Student: How does a binder grip a surface where charged side chains surround a few hydrophobic ones? That is the problem at this site on bacterial S-adenosylmethionine decarboxylase proenzyme.

The target is: MTGREWIVDAYGCLPDTLKDRDRLERLFQRLIDVLDLHPVAPPLWHAFPQPGGYTGFVMLSESHLACHTFPEHGSLCLNLFSCRPRPEFNYVFLLTREFGAESVRVRRIERPYGVLPPAA

The starting 94-residue minibinder is: NDPDASPDDAGLPGAERARRRALRRLYRRAQKILQPLDEKLIAMEKQIRAVRKNDSLSEEEKQRRIQAILDAYRPVIEEYQRSGAEYMAEKAAL

Here is the predicted structure of the unmutated complex.
């Protein structure tokens, strides 16, 4: 029994795109559609006052999807935890296209929740 | 109004402001090309998912049907990859 978590970090984004709630909602909807995620409720969004930005969270039937933007740093953080295998997704291309990111780092972490990891 | 300008650029050196304006222009152009392709690729993924969930198919038959879907969408996949690569190359040149 193993979950997986994708930790996605985008750098050098255009600040105006990181303050655009509609764009962030479309990002979530695109991930939900492509990855066959199953929200149990609409996404929650919280807008930050100066200098702007959002944190977003959607509860899924089996896990969660979240993001946080930092317009003052040109950065976006996103994480997806899933208990089921998911197809590969090209986060680098999507975030470069939607936010103008100069670089995107994707890490995938195994989260064994039913078995102790093997000894080194 | 200049859709390529932003108050967020205030205080940046002039060369960096010009680069950000060029990047916003490039981004808008790329969105017009890539957004319709995205919609088609989402439809493709939904079809593949339906095949994977069909328990009356053997694994061999599932793979055959998935390959047929990929073959049917090959022009869309290739255009998406080509247009994406062009965007990335143009962005890198800014």
């Amino acid at each position: 029994m193993t979950g997986r978590e994708w930790i996605v970090d985008a750098y050098g984004c255009l600040p105006d795109t990181l303050k655009d709630r509609d764009r962030l909602e479309r990002l979530f909807q695109r991930l939900i559609d492509v990855l066959d995620l199953h929200p149990v409720a609409p996404p929650l969004w919280h807008a930050f006052p100066q200098p702007g930005g959002y944190t977003g969270f959607v509860m899924l039937s089996e896990s969660h999807l979240a993001c946080h933007t930092f317009p003052e740093h040109g950065s976006l953080c996103l994480n997806l935890f899933s208990c089921r295998p998911r197809p590969e997704f090209n986060y680098v291309f999507l975030l470069t296209r939607e936010f103008g990111a100069e670089s995107v780092r994707v890490r995938r972490i195994e989260r064994p929740y039913g078995v102790l990891p093997p000894a080194a | 109004n200049d859709p390529d300008a932003s108050p967020d650029d205030a205080g940046l050196p002039g060369a960096e402001r010009a680069r950000r304006r060029a990047l916003r222009r490039l981004y808008r152009r790329a969105q017009k090309i890539l957004q319709p392709l995205d919609e088609k690729l989402i439809a493709m993924e939904k079809q593949i998912r339906a095949v994977r969930k069909n328990d009356s198919l053997s694994e061999e038959e599932k793979q055959r049907r998935i390959q047929a879907i990929l073959d049917a969408y090959r022009p869309v996949i290739e255009e998406y990859q080509r247009s994406g690569a062009e965007y990335m190359a143009e962005k890198a040149a800014l």

Tutor: It lays two helices and a loop against the site. All structures and outcomes here are computed, and none is measured. Each candidate is made from the best design so far, called the reference, and compared with it. Changes always refer to the binder.

Student: How does Y27K+Y87T compare with the starting design?

Tutor: It probably underperforms. Y27, in the first helix, lies against target R23, R97 and E98, and Y87, in the second, against target T96 and R97. Both also make hydrogen bonds. The candidate cannot be placed reliably, so its contacts are unknown, and neither change can be blamed alone.

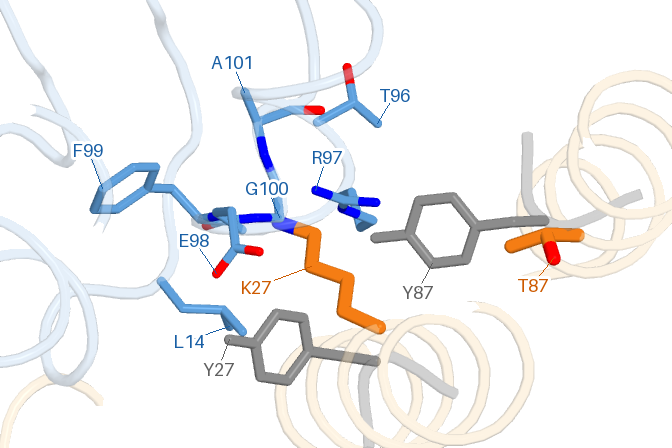
Y27K+Y87T is overlaid on the reference pose near target T96, R97 and E98, with old side chains gray, new ones orange and target residues blue. Here and below, any dashes link polar atoms that lie close in one sampled model; the text follows the consensus of the predictions, so the two can differ.

Student: How does binding shift, if at all, with D8A+R24F?

Tutor: The prediction shifts downward. Loop residue D8 forms a salt bridge with target K19, and first-helix R24 forms one with target D16 while resting on L14. Removing both charges may explain the loss, but no dependable structure emerges to confirm it.

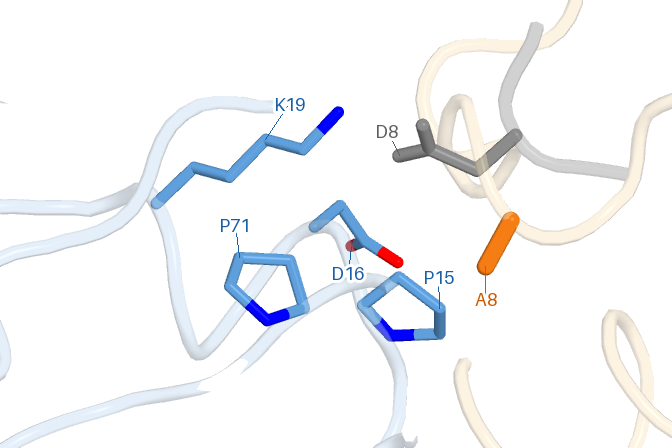
D8A is overlaid on the reference pose beside target P15, D16 and K19.

Student: True or false: Y87F leaves binding as it is.

Tutor: False; it is predicted to bind far better, and becomes the reference. Phenylalanine keeps the packing against target T96 and R97 but gives up the hydrogen bond to the T96 backbone. Elsewhere, binder I42 gains contact with target D33, M88 with target F93, and K91 bridges to target E102, while binder Y27 loses a hydrogen bond and L34 its contact with F93. Perhaps the hydroxyl holds the helix in a less favorable position.

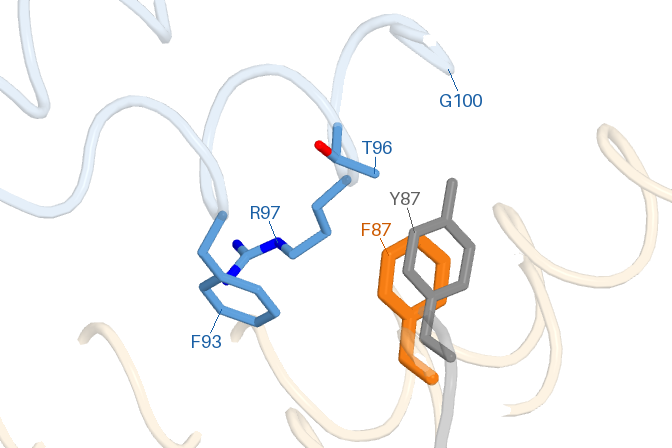
Y87F is shown with target F93, T96 and R97.

Student: What is the expected effect of D38F+Y80D?

Tutor: It is expected to diminish binding greatly. First-helix D38 makes salt bridges with target R30 and R97, and second-helix Y80 hydrogen-bonds to both while lying against target F93. The new arrangement is uncertain, but exchanging the places of an acid and a ring plausibly spoils both sets of contacts.

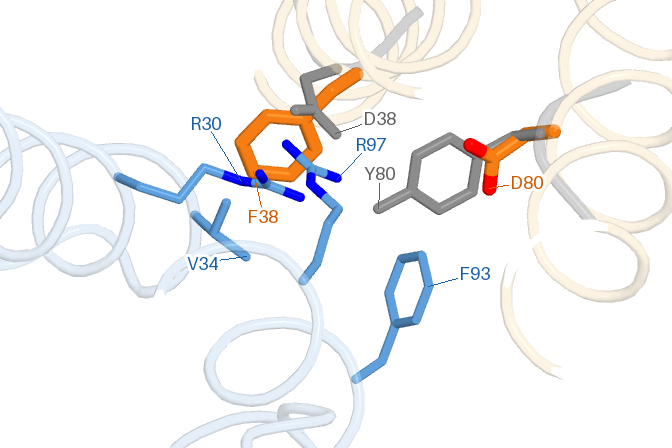
D38F+Y80D is overlaid on the reference pose near target R30, F93 and R97.

Student: What is the net effect of S6M+L34E?

Tutor: A large predicted loss. Loop residue S6 only grazes target D16, whereas first-helix L34 rests against target R97. An acid beside arginine sounds attractive, but leucine may be covering the arginine's hydrocarbon stem. With paired changes and no trustworthy pose, that remains a guess.

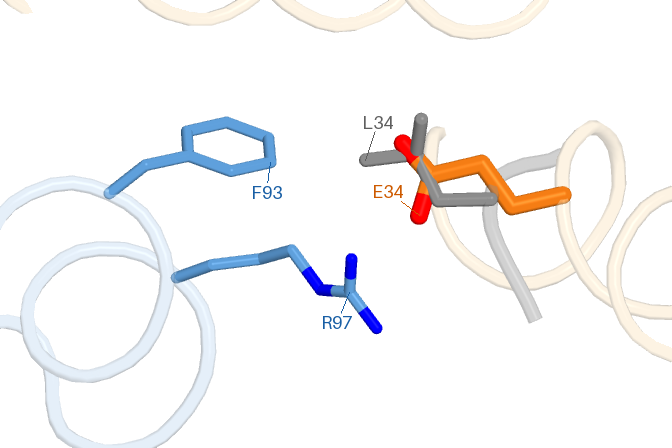
L34E is overlaid on the reference pose beside target F93 and R97.

Student: Does R49K sacrifice, preserve or add binding strength?

Tutor: It sacrifices a great deal of predicted strength. R49, late in the first helix, hydrogen-bonds to the backbone of target D33 and lies against D36. Lysine keeps the charge, yet the candidate finds no convincing placement. Arginine's reach and its flat array of hydrogen-bond donors seem to matter here.

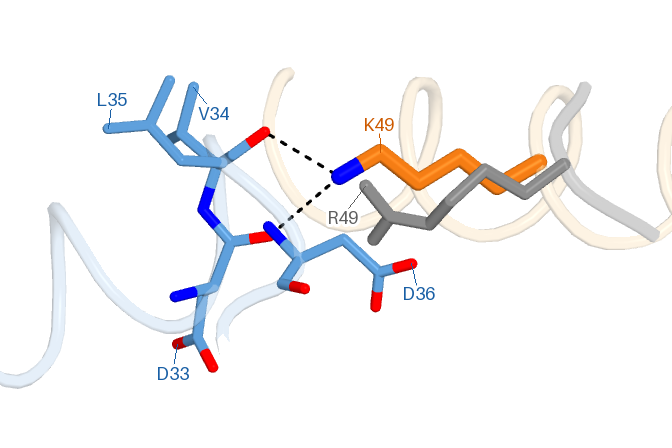
R49K is shown with target D33, V34 and D36.

Student: Evaluate Q31E+L34W against the reference.

Tutor: It probably underperforms by a wide margin. First-helix Q31 hydrogen-bonds to target E98, and binder L34 touches target R97. Glutamate removes a hydrogen-bond donor and tryptophan adds bulk one turn away, but their contacts cannot be assigned, nor their effects separated.

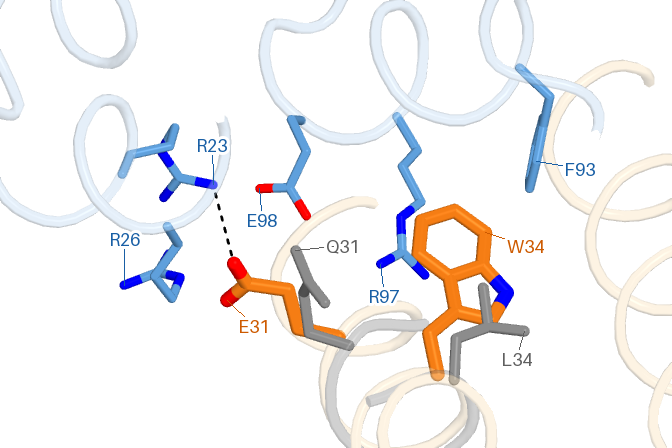
Q31E+L34W is shown with target R23, R26, F93, R97 and E98.

Student: Which way, if either, does Q35L+D38E move binding?

Tutor: Upward in the prediction, and both changes join the reference. Position 35, in the first helix, only skims the target with either side chain. E38 keeps aspartate's salt bridges to target R30 and R97, while binder K91 loses contact with target G100. The longer acid might reach the arginines more comfortably, but the contacts do not explain the gain.

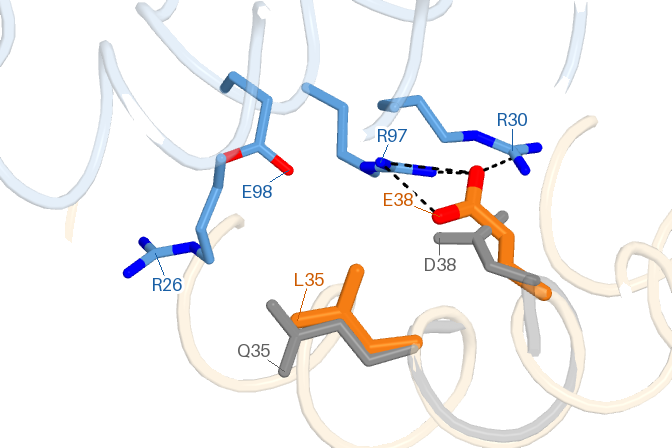
Q35L+D38E is shown with target R26, R30, R97 and E98.

Student: True or false: with Y27I, the binder matches the reference.

Tutor: False; modelled binding is far better, so I27 is carried forward. Tyrosine hydrogen-bonds to target R23 and presses against R23, R97 and E98, whereas isoleucine only brushes the surface. Binder K91 regains target G100, and F87 loses a contact with target F93. A smaller side chain may let the helices settle better, even though it touches less itself.

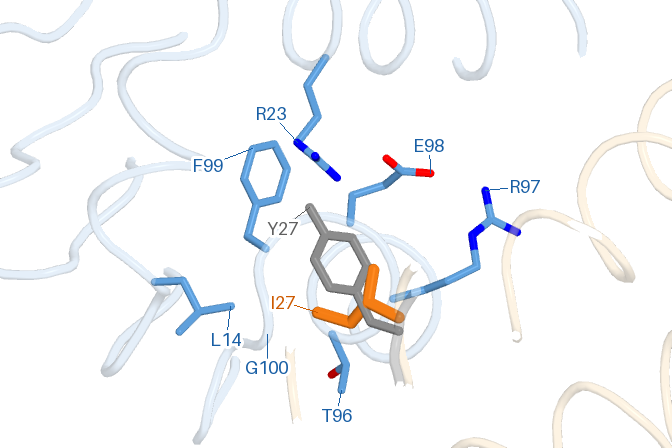
Y27I is shown with target L14, R23, R97 and E98.

Student: What should I expect from E38H?

Tutor: Expect much weaker binding. E38 pairs with target R30 and R97, and histidine, usually neutral, cannot supply that negative charge. The candidate has no reliable pose, but lost salt bridges are the likely cause.

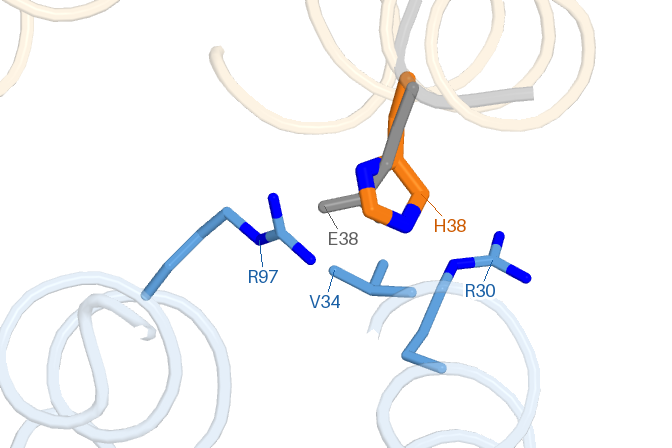
E38H is overlaid on the reference pose near target R30, V34 and R97.

Student: What is the net result of L34W alone?

Tutor: A net loss in predicted binding. Leucine here contacts target F93 and R97, while tryptophan lies against R97 and E98. Binder R24 and I27 each gain a contact, but I42 leaves target V34. The larger ring apparently trades away useful hydrophobic packing.

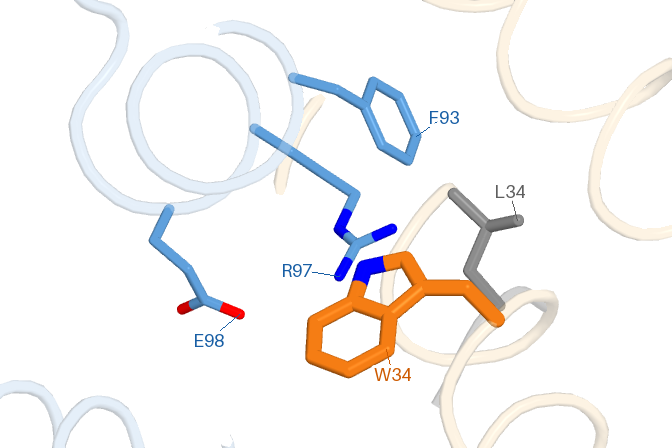
L34W is shown with target F93, R97 and E98.

Student: Does D8W alter binding strength?

Tutor: No, predicted strength is about the same, and the reference keeps D8. Aspartate touches target P15 and bridges to K19, but sits near the like-charged D16. Tryptophan spreads across all three, plus target P71 and E72, while binder Y80 loses its hydrogen bond to target R97. The gains and losses may cancel.

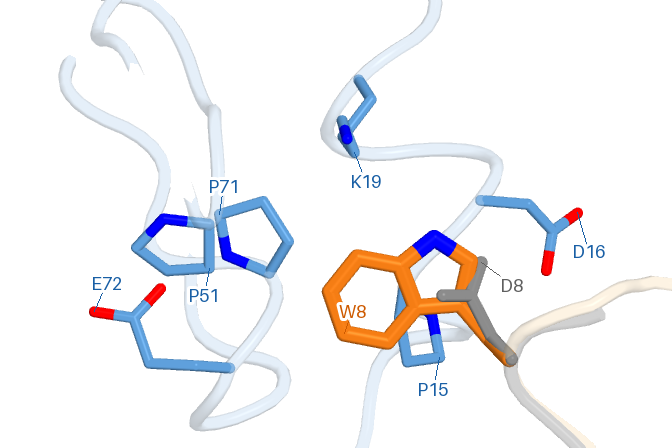
D8W is shown with target P15, D16, K19, P71 and E72.

Student: How does I27M compare with the reference?

Tutor: It probably matches it, so I27 stays. Methionine replaces isoleucine's glancing contacts with packing against target L14, E98, F99 and G100, and binder Q31 gains a hydrogen bond to the backbone of target R97. Fuller contact brings no clear benefit, perhaps because ordering a flexible side chain has a cost.

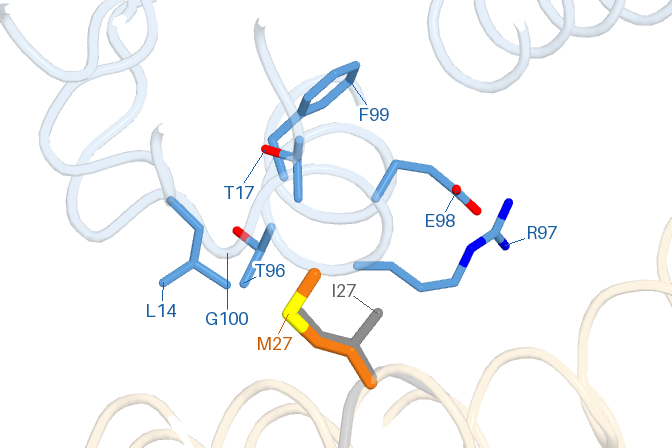
I27M is shown with target L14, E98, F99 and G100.

Student: How does binding respond to R24Y+I42H?

Tutor: Computed binding shifts downward. Y24 touches target L14 and D16 but lacks arginine's salt bridge. In the same helix, H42 keeps isoleucine's contact with target D33 and loses V34. Binder S6 and Y80 also lose contacts. Either change could be responsible.

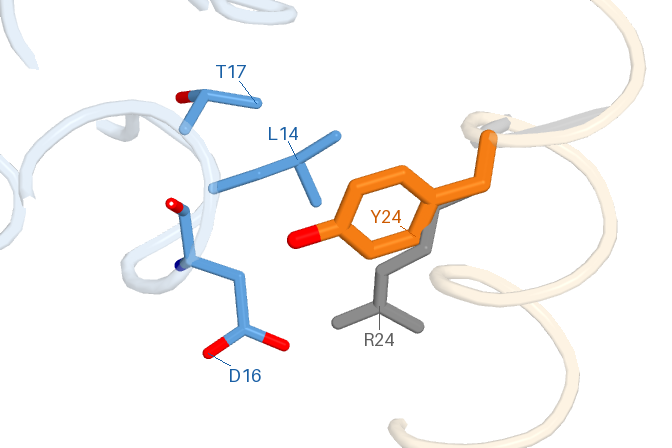
R24Y is shown with target L14, D16 and T17.

Student: True or false: R24K+F87Y binds just as well as the reference.

Tutor: False; it is predicted to bind less well. Like arginine, K24 touches target L14 and bridges to D16, though binder S6 slips away from D16. Y87 keeps the ring's packing and restores the hydrogen bond to the backbone of target T96. The earlier Y87F result makes that hydroxyl a suspect, but lysine may contribute.

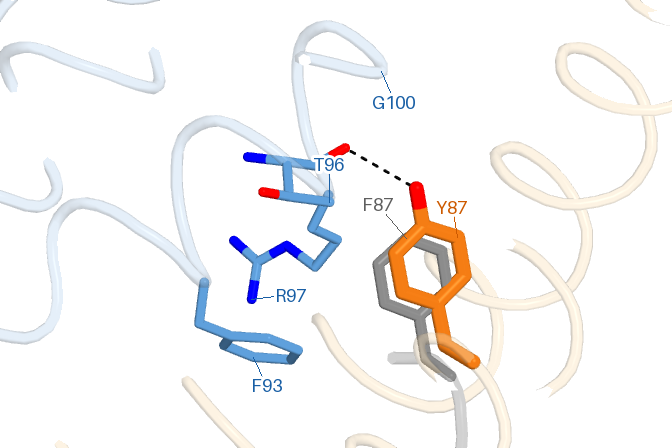
F87Y is shown with target F93, T96 and R97.

Student: What effect is expected from Q31E+E38D?

Tutor: Essentially none is expected, and the reference stands. E31 exchanges glutamine's hydrogen bond to target E98 for salt bridges with target R23 and R26, at the price of placing its charge near E98. D38 keeps the bridges to target R30 and R97, while binder S6 and I42 each lose a contact. Opposing effects could be hidden in this pair.

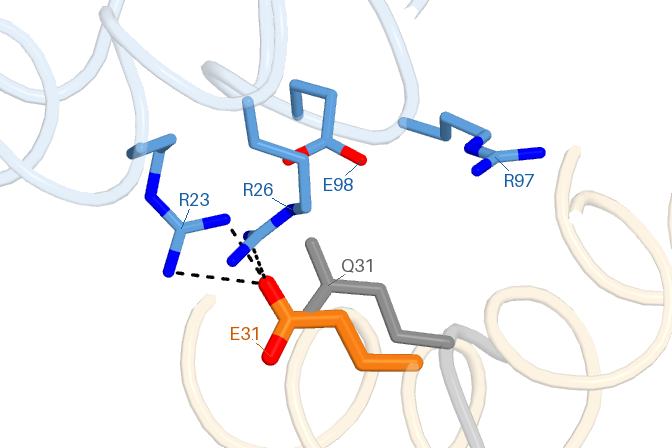
Q31E is shown with target R23, R26, R97 and E98.

Student: Which design ranks best overall?

Tutor: The one carrying Y27I+Q35L+D38E+Y87F. It is predicted to bind far better than the start, and its interface is modelled with confidence.

Its sequence is: NDPDASPDDAGLPGAERARRRALRRLIRRAQKILLPLEEKLIAMEKQIRAVRKNDSLSEEEKQRRIQAILDAYRPVIEEYQRSGAEFMAEKAAL

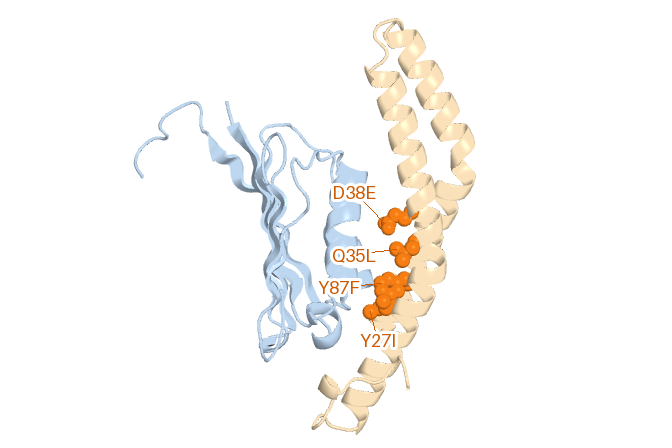
The whole final complex shows the target in pale blue, the binder in pale orange and the side chains that differ from the start as orange spheres.

Student: What does this target want from a binder?

Tutor: The predictions favor well-placed charges along the first helix. Position 38 calls for an acid facing target R30 and R97, and both glutamate and aspartate make those bridges. Position 49 calls for arginine, which in the final model bonds to the backbone of target D33 and V34 and pairs with D36. Binder R24, opposite target D16, also looks worth keeping, though it is only ever changed alongside another residue.

Around those charges, they favor nonpolar side chains that fit: leucine at 34 against target F93 and R97, phenylalanine at 87 against target T96 and R97, and isoleucine or methionine at 27. Binder I42, Y80, M88 and K91 add further contacts, though their separate contributions are untested. Loop position 8 accepts either aspartate or tryptophan.

They argue against removing the acid at 38, and against lysine at 49, tryptophan at 34 and tyrosine at 27 or 87. At this site, an extra hydrogen bond or a wider patch of contact does not by itself mean stronger predicted binding.